# Reshaping a nanobody against a winged helix-turn-helix regulator

The target is a winged helix-turn-helix transcriptional regulator from Eubacteriales, or possibly one domain of it. The nanobody sits on a largely helical site that is rich in acidic residues and includes the phenylalanine at the end of the chain.

Target sequence: MAEKRRRSGTCYCIQLRRAASRVTEQYDAALAPVGLTVGQYSLLAHLERLEPVSVSVLAEEMELERTTLVRTLKPVLARHWVTDAAEPGRRSRALTLTGAGRSLLEQARPLWRAAQADVEHRLGEDGVAALEALLDQLEF

Starting nanobody: EVQLVESGGGLVQTGDSLRLSCAASGSISSVASMAWFRQAPGKQRELVARVRHDGDTGYADFAKVRFTISRDTAKQTVYLQMSSLRPEDTAVYYCAVLYRRKRYWGQGTQVTVSS

Here is the predicted structure of the unmutated complex.
Amino acid sequence: MAEKRRRSGTCYCIQLRRAASRVTEQYDAALAPVGLTVGQYSLLAHLERLEPVSVSVLAEEMELERTTLVRTLKPVLARHWVTDAAEPGRRSRALTLTGAGRSLLEQARPLWRAAQADVEHRLGEDGVAALEALLDQLEF
Amino acid sequence: EVQLVESGGGLVQTGDSLRLSCAASGSISSVASMAWFRQAPGKQRELVARVRHDGDTGYADFAKVRFTISRDTAKQTVYLQMSSLRPEDTAVYYCAVLYRRKRYWGQGTQVTVSS
């Protein structure tokens, strides 16, 4: 087996985007039984830690563009998993989980953990460590 | 804007321990990721260790056993505890912060490990 197979002239950015898309699909499939995408799961999980929190602060904490977060929030607010309420004496509105949102997150968490475990199994312990190191180098 | 100031470098002997500190001046939020890199003469700058805002840490292979990264979010400071130092660890050590998709670097602090 040639060790350089699959090392074409393909752009590194495109390779990373393709891998991210594939992994996203796998997480979405794992979360499908509870009707969540991985983006929605991530939003609910961040809110659990940070609530009450503004849209701007939540976007910063999730390292997302504000517009991307607003798009993700729209269906979540419509489903009443999250509430957006003005606080007395404040200029900005605060996001919090509803009871339904908390219950959904609890149901979703083991499904998400199973997706995490699948990635860990496919890569192995050394593979996960190598991936994290490479991503750290690219991000800095 | 963020400014980083490293301290704690110096000349030590093989086997010694050394603790590096990097204080961030300016406003960063708790979401910043902080890291240490090093660059030996004629070598590329390489990651030593990083710590994310949630406390998750990562280490280069050479650092896994001998080095520990930690942060004090209230003081906006990251530390690198280095033990069992070897001559191969001789390098300029740089603090790095990733915040709001921007990278910030300190000026570096020299660590020299003699035999």

The site centers on two stretches of the target, E60 to E65 and E132 to F140. Numbering runs sequentially along each chain and follows no antibody scheme. All structures and binding outcomes here are computed rather than measured. Each trial is compared with the reference, meaning the best design so far.

## Trial 1: H53K+V97N

The binder's H53, in CDR2, grazes target R49, E61 and E63, while V97 in CDR3 just reaches target F140. With lysine and asparagine in their places, predicted binding is weaker. The variant has no reliable modelled pose, so neither substitution can be singled out.

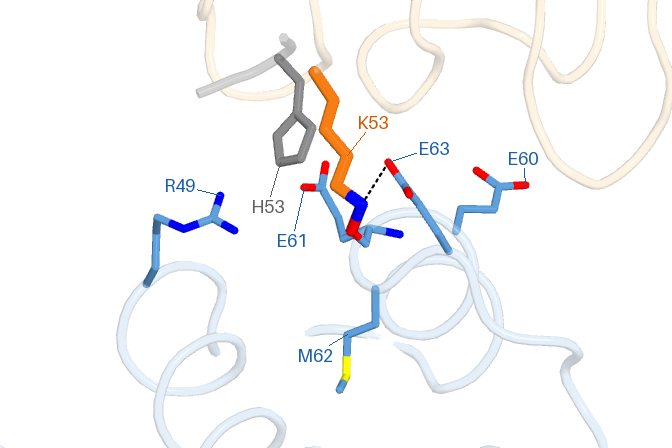
H53K near target R49, E61 and E63, with the old side chain gray, the new one orange and target residues blue. Throughout, dashed lines are the polar contacts of just the one model drawn; the text follows the consensus of the predictions, so the two can differ.

## Trial 2: V31H+R52L

V31 in CDR1 rests against target E60 and E61, and R52 in CDR2 forms salt bridges with target D136 and E139. This pair of substitutions is predicted to destabilize the complex. The new pose is uncertain, but losing a positive charge beside acidic residues is a plausible cost.

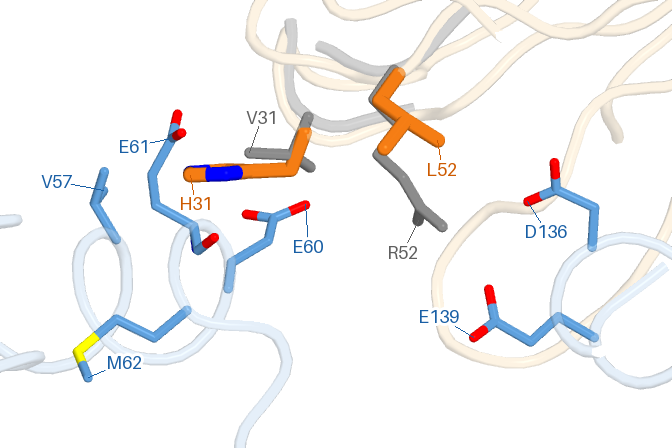
V31H+R52L laid onto the reference pose, near target E60, E61, D136 and E139.

## Trial 3: R52S

Serine replaces the arginine that pairs with target D136 and E139. Predicted affinity falls. No dependable pose emerges, though a short, neutral side chain presumably cannot replace arginine's reach and charge.

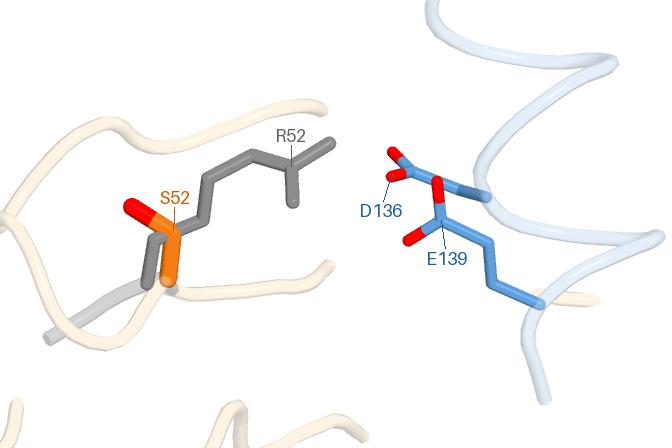
R52S laid onto the reference pose, near target D136 and E139.

## Trial 4: Y99Q+R103K

In CDR3, Y99 hydrogen-bonds to target E60, while R103 lies against target F140 and bonds to its backbone. The variant is expected to be a weaker binder. Its contacts cannot be assigned with confidence, and the cost could come from losing the tyrosine ring, the arginine's broad guanidinium group, or both.

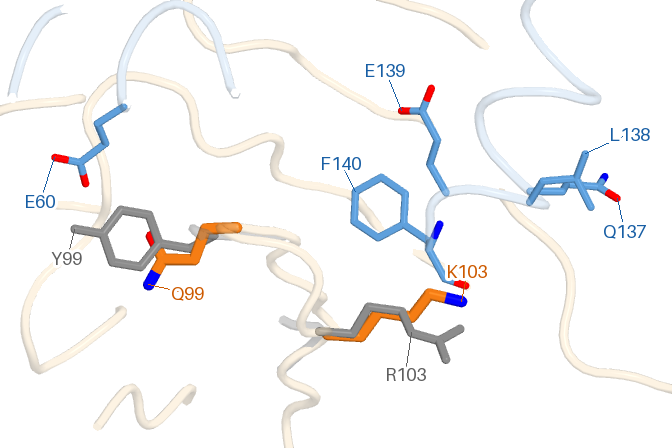
Y99Q+R103K laid onto the reference pose, near target E60, E139 and F140.

## Trial 5: S33R

S33 in CDR1 makes only glancing contact with target F140. With arginine here, predicted affinity rises, and S33R joins the reference.

R33 forms salt bridges with target E63, D136 and E139 and leans on F140, although binder L47 loses contact with target D136. The likely benefit is that one long, positive side chain links both acidic stretches of the site.

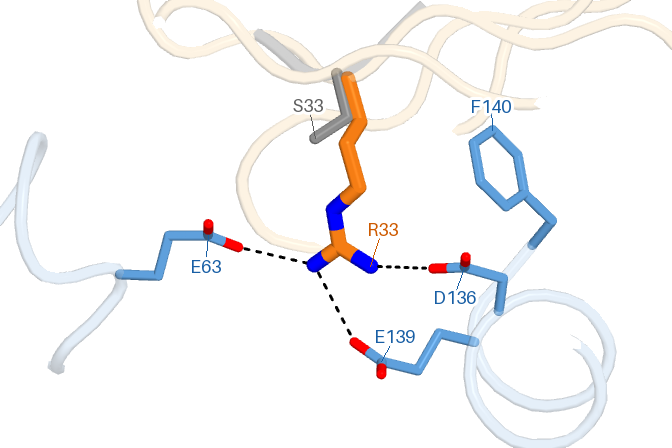
S33R among target E63, D136, E139 and F140.

## Trial 6: V31I+R100S

V31 contacts target E60 and E61, while R100 in CDR3 only brushes E60 in the current reference. Together, the substitutions are expected to enhance affinity greatly, and both are carried forward.

S100 hydrogen-bonds to target E60 through its backbone and side chain. I31 hardly meets target E61, but its neighbors S30 and A32 now settle against that residue, with S30 adding a hydrogen bond. Binder R33 leaves target F140. A better-seated CDR1 may explain the gain, though this trial cannot divide the credit.

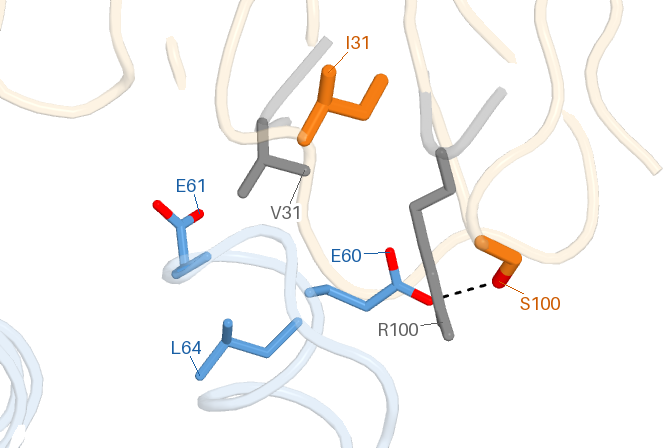
V31I+R100S near target E60, E61 and L64.

## Trial 7: R33N+R103L

R33 bridges target E63, D136 and E139, and R103 holds target F140. Predicted binding is far weaker after these substitutions. No trustworthy pose results, but removing two positive charges from such an acidic interface is a likely cause.

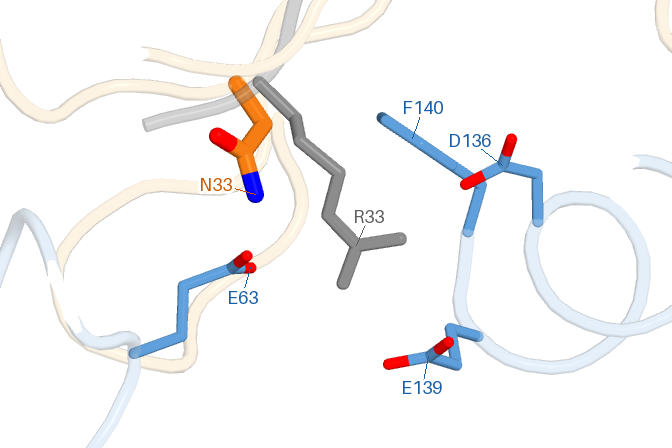
R33N laid onto the reference pose, near target E63, D136, E139 and F140.

## Trial 8: A32R

The small A32 in CDR1 nestles against target E61 and E63. Arginine here is predicted to destabilize the complex severely.

R32 gains salt bridges to both glutamates, yet binder S30 loses its packing against E61, and framework R45 and L47 lose their backbone hydrogen bonds to target Q137. The added bulk probably shifts the binder, costing more than the new charge pairs return.

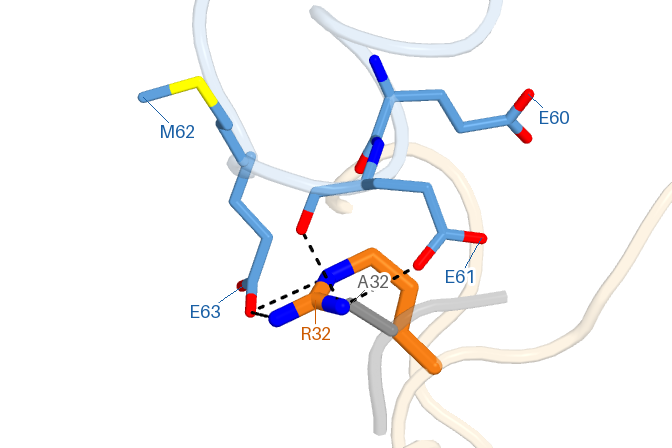
A32R beside target E61 and E63.

## Trial 9: H53Y

In the reference, H53 hydrogen-bonds to target R49 and touches E61. Tyrosine leaves predicted affinity about the same and is not adopted. It bonds to target H46 and contacts H46, L50 and E61, apparently trading one set of interactions for another of similar worth.

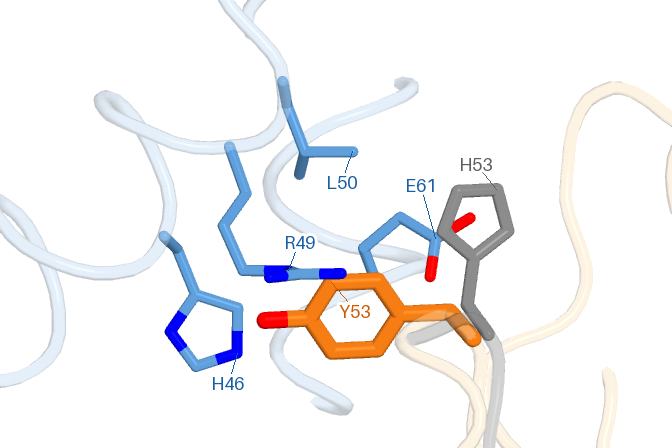
H53Y among target H46, R49, L50 and E61.

## Trial 10: R33A+S100R

R33 pairs with target E63, D136 and E139, while S100 hydrogen-bonds to target E60. Predicted affinity falls sharply with this combination.

A33 touches target F140 and R100 forms a salt bridge with E60, but binder S30 and A32 no longer press against target E61. New bonds elsewhere, including one from binder R52 to target E139, seem unable to make up for the lost R33 network.

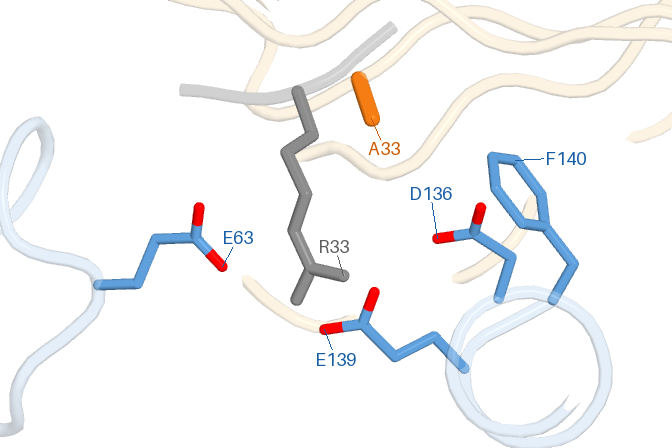
R33A near target E63, D136, E139 and F140.

## Trial 11: Y99I

The ring of Y99 in CDR3 gives way to a branched side chain at a position that rests on target E60. This substitution is expected to reduce affinity. I99 scarcely reaches E60, and among other shifts, binder S30 and A32 lose their packing against target E61. A flat ring may support this edge of the interface better.

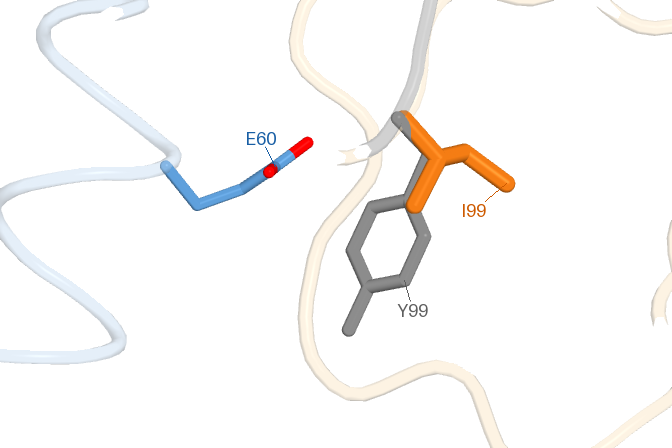
Y99I beside target E60.

## Trial 12: I31L

I31, which only skims target E61, becomes its isomer leucine. The result is expected to be a much weaker binder.

L31 makes fuller contact with E61, but binder S30 and A32 lose their hold on it, including the S30 hydrogen bond. A new salt bridge from binder R50 to target E132 does not compensate. Isoleucine's branching close to the backbone may help position its neighbors.

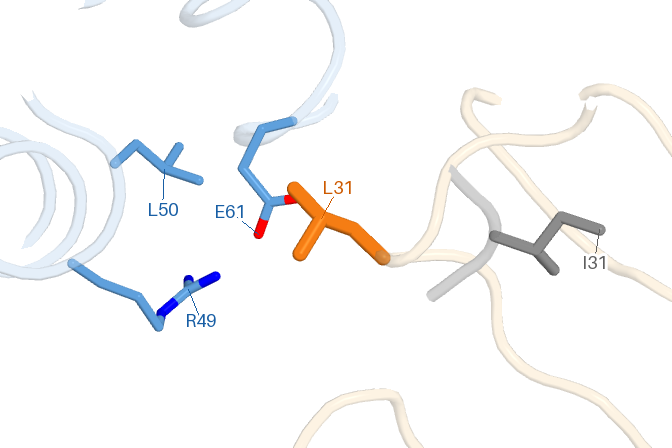
I31L near target R49, L50 and E61, with the old binder laid onto the new pose.

## Trial 13: H53S

Serine replaces the CDR2 histidine that bonds to target R49 and lies against E61. Predicted binding is stronger, and H53S enters the reference. S53 hydrogen-bonds to E61, suggesting that a compact hydroxyl donor suits this carboxylate better than either ring does.

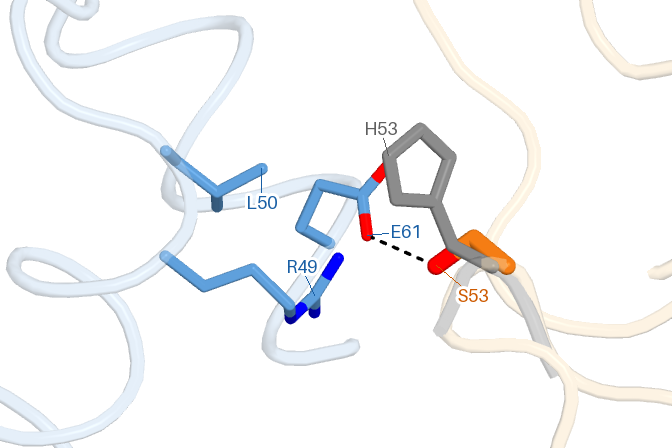
H53S near target R49, L50 and E61.

## Trial 14: S100R

S100 engages target E60 through both backbone and side chain. Restoring arginine leaves predicted binding essentially unchanged, so serine stays.

R100 keeps the backbone bond and forms a salt bridge with E60. This tolerance suggests that V31I drove the gain in trial 6 and R33A the loss in trial 10, although the surrounding sequences differ.

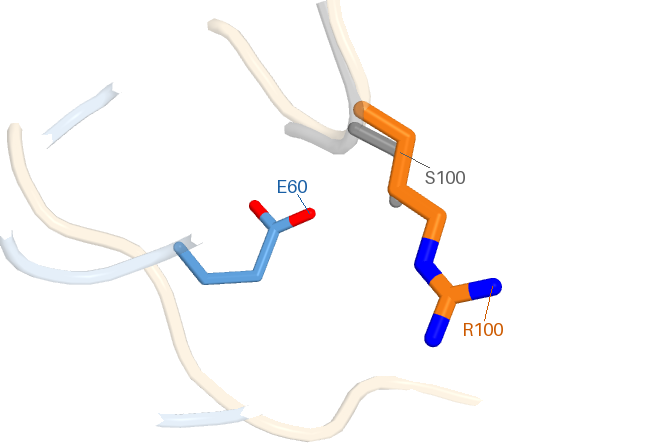
S100R beside target E60.

## Trial 15: R50Y

R50 in CDR2 lies against target D136 and forms a salt bridge with it. Tyrosine is expected to reduce affinity greatly.

Y50 still touches D136 but cannot match its charge. Binder R33 also loses its bridge to D136 while gaining contact with F140, and framework F37 and R45 let go of target Q137. The charge at position 50 probably anchors this whole region.

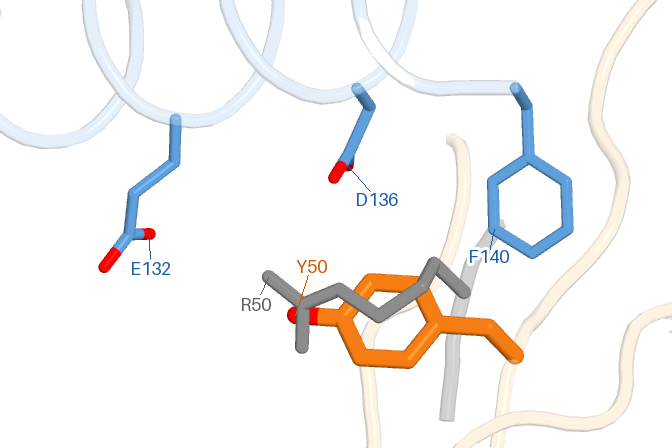
R50Y near target E132, D136 and F140.

## Trial 16: Y99H

Histidine replaces the tyrosine resting on target E60. Predicted affinity holds about level, and the reference keeps tyrosine. H99 preserves the E60 contact, although binder R101 loses its salt bridge to target E65. Alongside Y99I, this points to a preference for a flat ring.

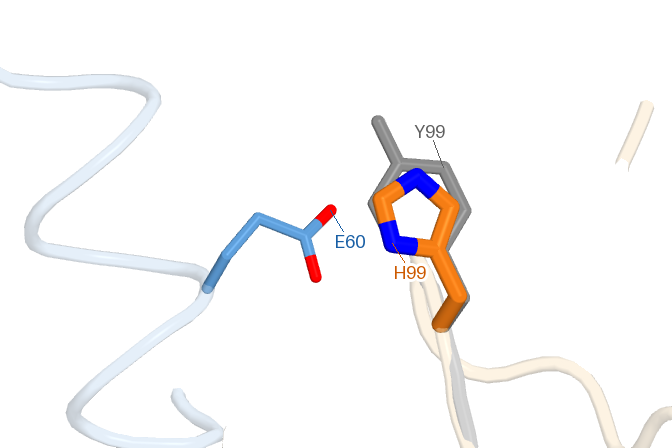
Y99H beside target E60.

## The resulting design: V31I+S33R+H53S+R100S

The best design is the reference established in trial 13. Its interface is modelled with confidence, and its predicted binding is far stronger than that of the starting nanobody.

Final sequence: EVQLVESGGGLVQTGDSLRLSCAASGSISSIARMAWFRQAPGKQRELVARVRSDGDTGYADFAKVRFTISRDTAKQTVYLQMSSLRPEDTAVYYCAVLYSRKRYWGQGTQVTVSS

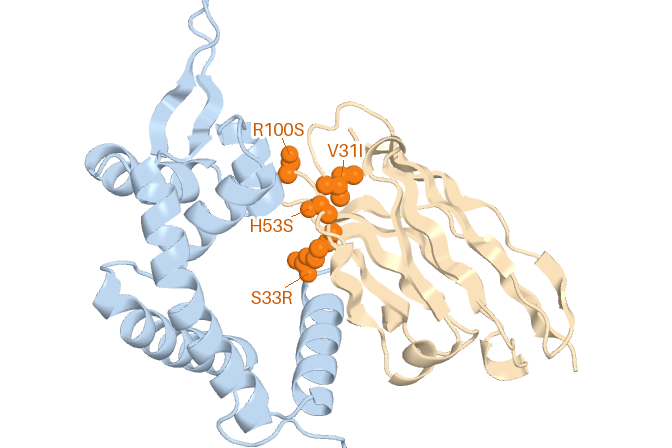
The final complex, with the target pale blue, the binder pale orange and side chains that differ from the start as orange spheres.

## What this target wants from a binder

The predictions favor arginines at binder positions 33, 50 and 52, facing the acidic cluster of target E63, D136 and E139. Every variant that removes one has weaker predicted binding. Nearby, binder A35, F37, A96, L98, R103 and W105 surround target F140 with a mostly hydrophobic surface, while the backbones of R45 and L47 bond to target Q137.

Around target E60 and E61, fit appears to matter more than charge. The favored binder has isoleucine at 31, small residues at 30 and 32, serine at 53 and an aromatic ring at 99. Position 100 accepts serine or arginine.

The predictions argue against leucine at 31, arginine at 32 and isoleucine at 99, each of which disturbs how CDR1 sits on target E61. Even on this acidic surface, an added salt bridge can be a poor trade when it displaces its neighbors.